The starting design is a small binder with three helices, modelled against a DinB-like domain-containing protein from Gemmatimonadota. Its first and third helices lie against a target helix rich in arginine and lysine, while its C-terminal end reaches toward a group of histidines and hydrophobic side chains. All the structures and binding outcomes here come from prediction, not experiment.

Target: MHSRLAELSAHLAHQRRILLDVASSVPADSWQTRPGDGDGWSVSEILEHLYRVERGAAAVLTKRIAKAREAGHPEETESGSVLGTLEQFRVSELDRKLVAPELVRPTENADRETVERWLAESRAALDAAIATGDGLALGTIRHTHLRFGELDLYQWLLFVAEHEKRHTAQLRDVARQLVPAS

Starting design: MSFDYEKFLEENVPDILRIFGEEPRKEFGLSREELEEIFREFLKTLSEEELDRLFEAFVNEVLAYV

This is the structural model for those sequences.
């Protein structure tokens, strides 16, 4: 696997491990409990949202890579790290007030087993998309983010990880509310 | 090689209609299930270019908000 994709895949896996460790700190029977007065998202709802975003990004990558290969897009010849290419947007630090219309909020509030299966499926879809792009110059294939403007496909992979990191912070706050201090 | 628009869009019909379909559903007095059935048949009539535009509209809404 090309070094840029290996780096991004390792970053994605690292952030996923942290996310799941935090989620696992909450008893399974509390994953569907909304914190506060019921105004916030439950553990399951946070994970459902991450599933939908990851699945969407995987679909974008798959489509864009397939189109680029059909067009004879060039091979990757650069090897420099891409991990810092979204820092100006501070994706992992965004305030919820700057956030999401009602239209993309989670709707299922599924049990732990179901949402864990969904996350495994969306990660598999993302990994498959990555594999289809191996060796291709992904830094010149672009898809526009409605908030951040034009992002290349390396930046889209990084976005998935940074977005997940943001929601991991949210998940820690939910866990603190649901699991009493001893 | 080629992206399977119909498979992706079919799997996402409830979400697509939650984003774009609530106004017409209410206007025509349809249940969500009735609208889903109508929309699934509508998808079968679309060209690849029309499917691509629907794909783009949907994924951009999903991905715009964090």
């Amino acid at each position: 696997m090309h070094s840029r994709l290996a780096e991004l895949s390792a970053h994605l896996a690292h952030q996923r491990r942290i996310l799941l460790d935090v989620a696992s700190s909450v008893p399974a029977d509390s994953w569907q409990t909304r914190p506060g007065d019921g105004d916030g998202w439950s553990v399951s709802e946070i994970l459902e949202h991450l599933y939908r975003v990851e699945r969407g990004a995987a679909a974008v990558l798959t489509k864009r890579i397939a189109k680029a290969r059909e067009a004879g897009h060039p091979e990757e010849t650069e090897s420099g790290s891409v991990l810092g290419t979204l820092e100006q947007f501070r994706v992992s630090e965004l305030d919820r007030k700057l956030v999401a219309p009602e239209l993309v909020r989670p709707t299922e509030n599924a049990d732990r087993e179901t949402v864990e299966r969904w996350l495994a499926e969306s990660r598999a879809a993302l990994d498959a998309a990555i594999a289809t792009g191996d060796g291709l110059a992904l830094g010149t294939i672009r898809h526009t983010h409605l908030r951040f403007g034009e992002l290349d496909l390396y930046q889209w992979l990084l976005f998935v990880a940074e977005h997940e990191k943001r929601h991991t912070a949210q998940l820690r706050d939910v866990a603190r509310q649901l699991v009493p201090a001893s | 090689m080629s992206f399977d628009y119909e498979k992706f869009l079919e799997e996402n019909v409830p979400d697509i209609l939650r984003i774009f379909g609530e106004e017409p559903r209410k206007e025509f007095g349809l249940s969500r299930e009735e609208l889903e059935e109508i929309f699934r048949e509508f998808l079968k009539t679309l060209s690849e270019e029309e499917l691509d535009r629907l794909f783009e509209a949907f994924v951009n809404e999903v991905l715009a908000y964090v």

Each variant is made from the best design so far and compared with it. Swaps always refer to the binder.

## Variant 1: F3L, I19L, L63M

Q: What happens with three hydrophobic swaps together, F3L, I19L and L63M?

A: The variant is predicted to bind much more weakly. In the starting design, F3 rests on the target's T62 and K63, I19 on its L103, and L63 among its V53, G56, A57 and W156. The variant cannot be placed reliably, so its new contacts are unknown. Side-chain shape may matter as well as hydrophobicity, though no single swap can be blamed.

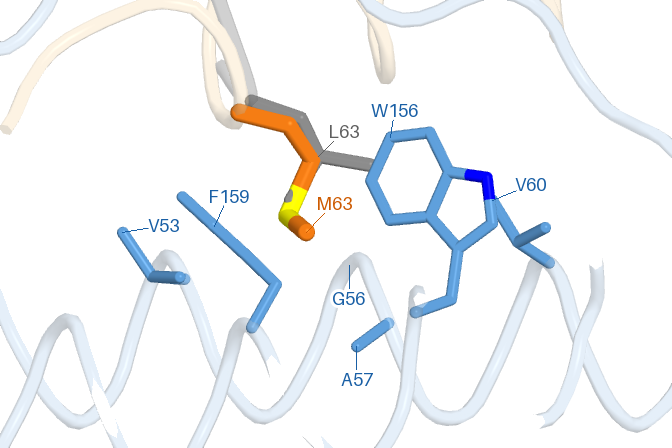
L63M beside the target's V53, G56, A57 and W156, with the old side chain gray, the new one orange and target residues blue. These views use one predicted model apiece and draw its polar contacts as dashes; the discussion ignores those that don't recur across predictions.

## Variant 2: N60S

Q: How does N60S, in the third helix, fare?

A: It is predicted to be strongly deleterious. N60 hydrogen-bonds to the target's H143 and packs against its L146, and with serine no dependable binding mode emerges. Serine can also hydrogen-bond, but it is shorter and may not reach.

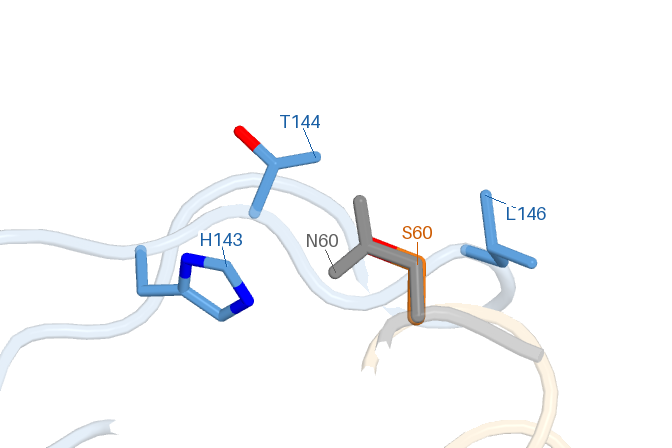
N60S with the target's H143, T144 and L146.

## Variant 3: R18A, N60W

Q: What about R18A in the first helix, combined with N60W?

A: Weaker binding is predicted. R18 touches the target's T107 but sits near its positively charged R52, so alanine would remove both a contact and a possible repulsion. Tryptophan replaces the small amide that bonds to the target's H143 with a bulky ring. The variant's position is uncertain, and the two effects cannot be separated.

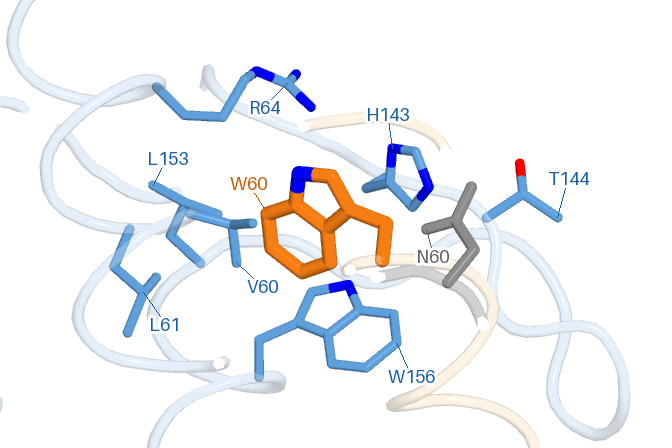
N60W with the target's V60, R64, H143 and W156.

## Variant 4: E56N, V59Q

Q: What do two amides in the third helix, E56N and V59Q, do?

A: The pair is predicted to be highly deleterious. E56 forms salt bridges with the target's K63 and R64, and V59 packs against its V60. Asparagine lacks the charge, and glutamine brings a polar group to a hydrophobic contact. Either could explain why the model finds no convincing fit.

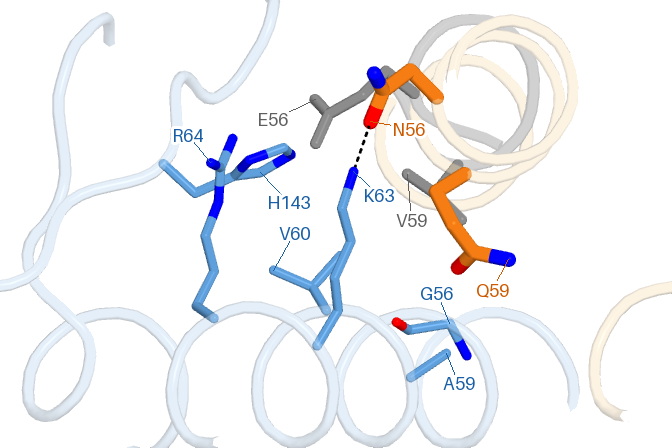
E56N and V59Q near the target's V60, K63 and R64.

## Variant 5: E56L, N60K

Q: How does the binder respond to E56L with N60K?

A: It is predicted to bind far more weakly. Leucine cannot keep E56's salt bridges, and lysine puts a positive charge where N60 met the target's H143, on an already basic surface. That suggests a poorer charge match, but there is no trustworthy complex to check it against.

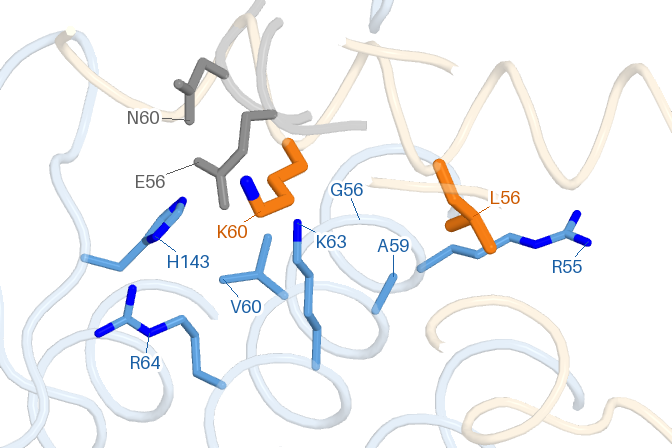
N60K and E56L with the target's K63, R64 and H143.

## Variant 6: E56D, N60F, L63Q

Q: And E56D, N60F and L63Q, all in the third helix?

A: Again the prediction is much weaker binding, with no settled placement. Aspartate keeps E56's charge but shortens its reach, phenylalanine cannot make N60's hydrogen bond, and glutamine is a polar substitute for L63 against the target's V53 and W156. Any of these could contribute.

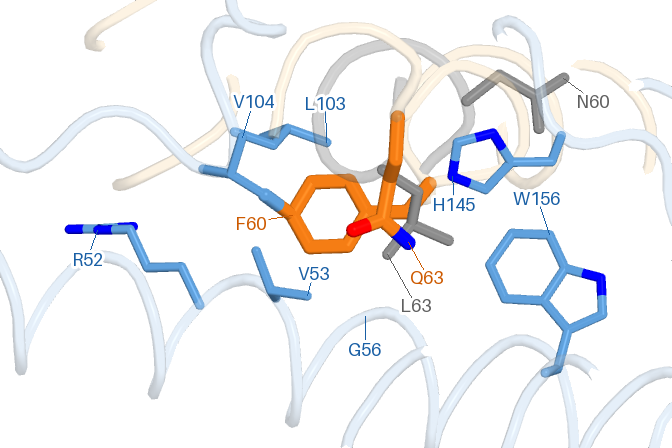
L63Q and N60F with the target's V53, G56, H145 and W156.

## Variant 7: N12T

Q: What does N12T do in the first helix?

A: This swap alone is predicted to be strongly deleterious. N12 hydrogen-bonds to the target's R55, and with threonine the binder is no longer docked with any certainty. Threonine is polar too, but its shorter, branched side chain probably cannot stand in for the amide.

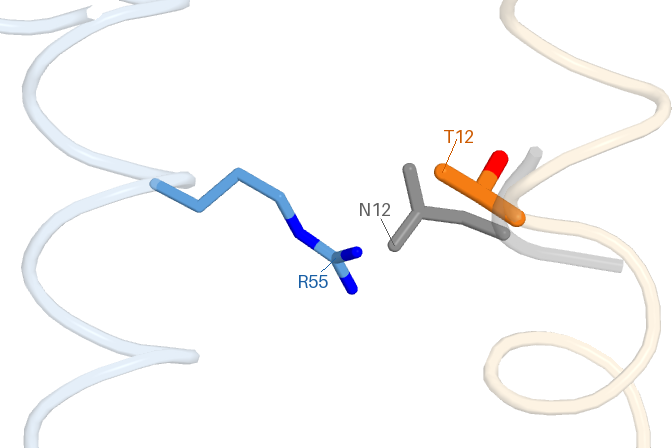
N12T near the target's R55, with the variant laid onto the earlier design's pose.

## Variant 8: E48A

Q: What is the effect of E48A, early in the third helix?

A: The variant is predicted to bind much more weakly, and its placement is unreliable. E48 only grazes the target's K67, so the contacts do not explain a loss this large. Its negative charge might help at a distance.

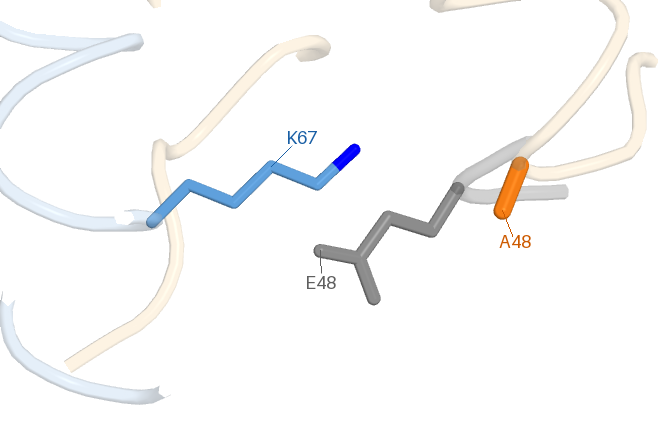
E48A and the target's K67.

## Variant 9: Y5H, E22R, F28Y

Q: What happens with Y5H, E22R and F28Y, all in the first helix?

A: The variant is predicted to bind more tightly, and all three swaps carry forward. Y5 packed against the target's K63; H5 keeps that packing and adds a hydrogen bond, which an uncharged histidine can accept from lysine. Positions 22 and 28 make no lasting contact with the target before or after. The new bond is a plausible cause, but Y5H is not tested alone.

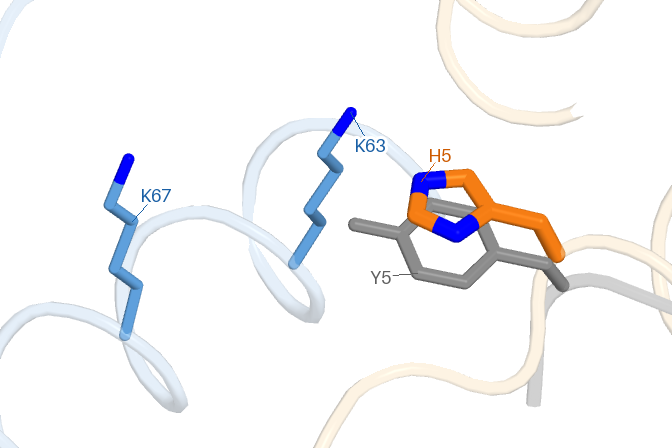
Y5H with the target's K63 and K67.

## Variant 10: P24I, Y65H

Q: How about P24I in the first helix, with Y65H near the C-terminus?

A: The combination is predicted to be beneficial and becomes the best design so far. Like Y65, H65 packs on the target's V104, but its backbone now hydrogen-bonds to the target's H49 and H163. The backbone of neighbouring V66 gains a bond to the target's H167, so the smaller ring may let the tail settle in.

Elsewhere, F3 gains packing on the target's A59, R18 moves its hydrogen bond from the target's T107 to the backbone of its V104, and D15 loses a salt bridge to its R55. Position 24 stays off the interface, but removing a proline may steady the helix, so either swap could matter.

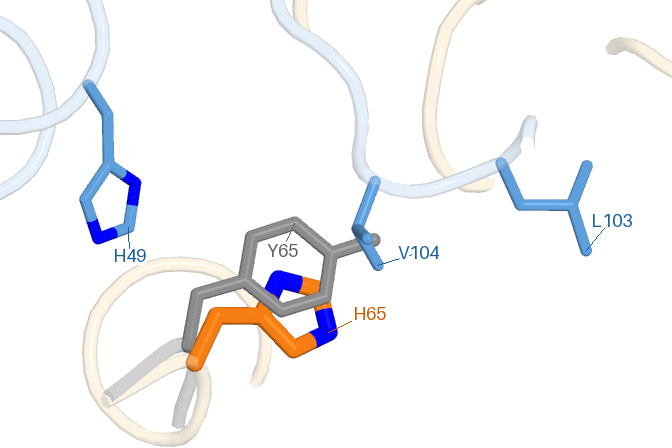
Y65H with the target's H49, L103 and V104.

## Variant 11: F3M, E56D, N60H

Q: What comes of combining F3M, E56D and N60H?

A: Far weaker binding is predicted. Methionine removes the ring that lay across the target's A59, T62 and K63. Aspartate shortens an acid that bridged two basic residues, and histidine changes the geometry of the group facing the target's H143. With no clear binding mode, it is impossible to say which matters most.

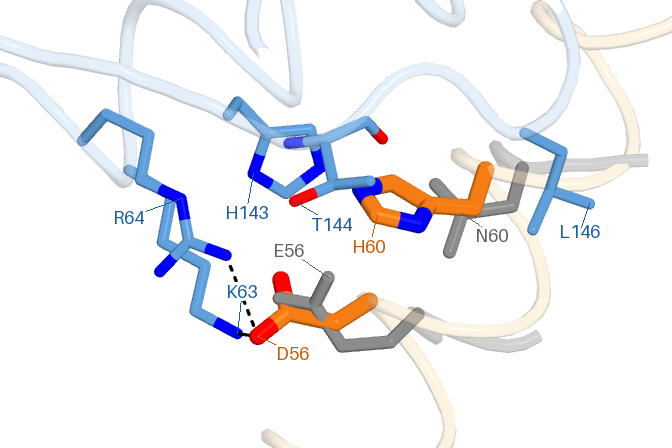
E56D and N60H with the target's K63, R64, H143 and L146.

## Variant 12: F3I, V59L

Q: What do the hydrophobic swaps F3I and V59L do?

A: They are predicted to be highly deleterious, leaving the binder without a reliable position. Isoleucine may cover less of the target's helix than F3's flat ring, while leucine may crowd the target's V60, where V59 rested. Both explanations are inferences.

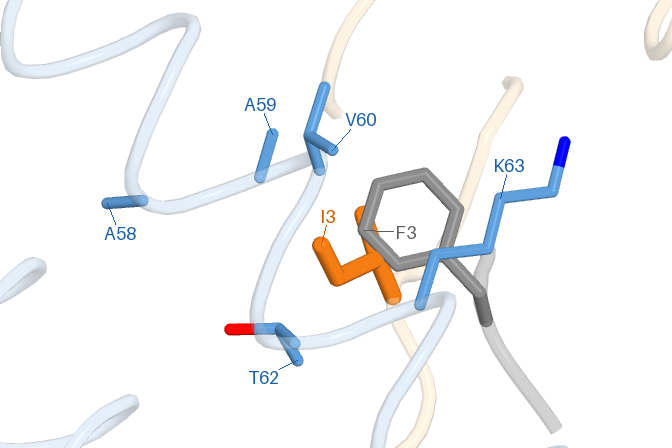
F3I near the target's A59, T62 and K63, with the variant laid onto the earlier design's pose.

## Variant 13: F58Y

Q: What does F58Y, which adds a hydroxyl in the third helix, change?

A: It is predicted to bind more tightly and is kept. F58 had no consistent target contact, and Y58 only brushes the target's R52. Around it, N12 switches its hydrogen bond from the target's R55 to R52, and the binder's R32 gains packing on the target's T107. D15 loses its salt bridge to that same R52, and R18 its packing on T107. The benefit may come from this rearrangement, since the tyrosine's own contact explains little.

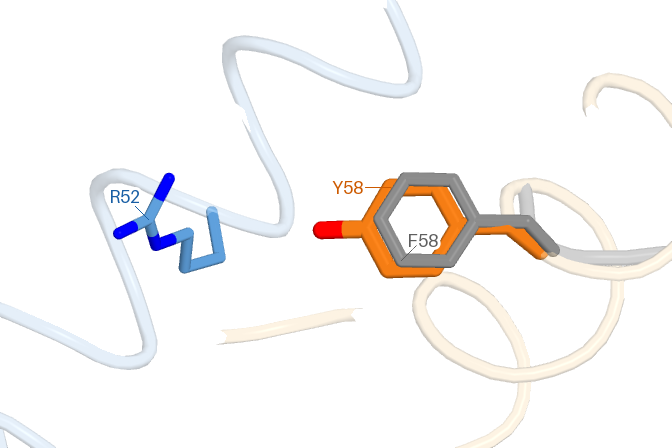
F58Y and the target's R52.

## Variant 14: N12T

Q: What does N12T do now that Y58 is present?

A: It is predicted to be strongly deleterious here too. N12's hydrogen bond to the target's R52 disappears, and T12 only skims its R55. D15 gains a salt bridge to that arginine, but E11 loses one. R18 lets go of the target's V104 and ends up near the like charge of its R52. The asparagine appears to organize this polar patch.

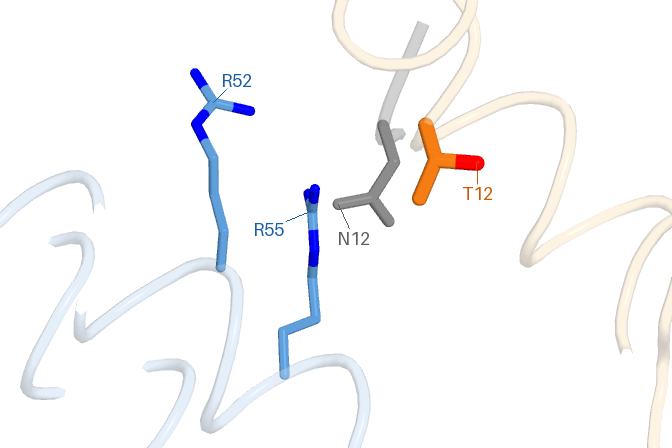
N12T with the target's R52 and R55.

## Variant 15: N12T, R25M, V59T

Q: And N12T together with R25M and V59T?

A: The variant is predicted to bind much more weakly. T12 again lacks the bond to the target's R52, position 25 stays off the interface, and T59 packs on the target's V60 as valine did. D15 gains salt bridges to the target's R52 and R55, and S2 a backbone bond to its E70, while E11 loses its salt bridge and F3 leaves the target's A59. N12T could account for the loss alone, so little can be said about the other swaps.

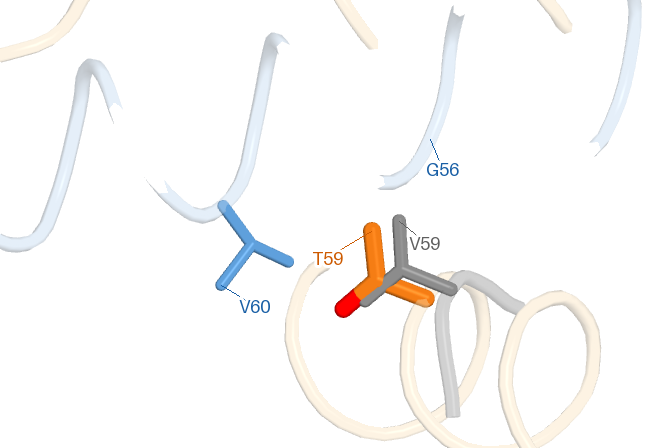
V59T with the target's G56 and V60.

## What the target wants

The best design overall is variant 13, carrying Y5H, E22R, P24I, F28Y, F58Y and Y65H. It is predicted to bind much more tightly than the starting design, and its interface is modelled with confidence.

Final design: MSFDHEKFLEENVPDILRIFGREIRKEYGLSREELEEIFREFLKTLSEEELDRLFEAYVNEVLAHV

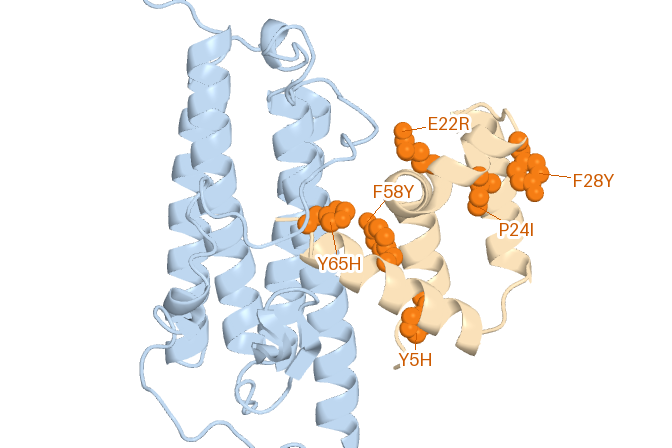
The final complex, with the target pale blue, the binder pale orange and side chains that differ from the start as orange spheres.

The predictions favor a hydrophobic centre: the binder's F3, F8, F55 and V59 along the target's A59 to K63 stretch, and the binder's L63 against the target's V53 and W156. Around it, the target's basic residues suit acids and hydrogen-bond acceptors. The binder's D52, E56 and H5 meet the target's K63, E56 also reaches its R64, and E11 and N12 meet its R55 and R52.

They also favor asparagine at binder position 60, facing the target's H143, and a tail whose backbone can bond to the target's H49, H163, R166 and H167. The predicted gains come from changes at the edges of the interface or away from it, including histidines at 5 and 65 and tyrosine at 58.

The clearest swaps to avoid are N12T, N60S and E48A, each predicted to weaken binding greatly on its own. Every variant that alters F3, E56, V59 or L63 is also predicted to bind more weakly, though always in combination, so the case for keeping each of those is less direct.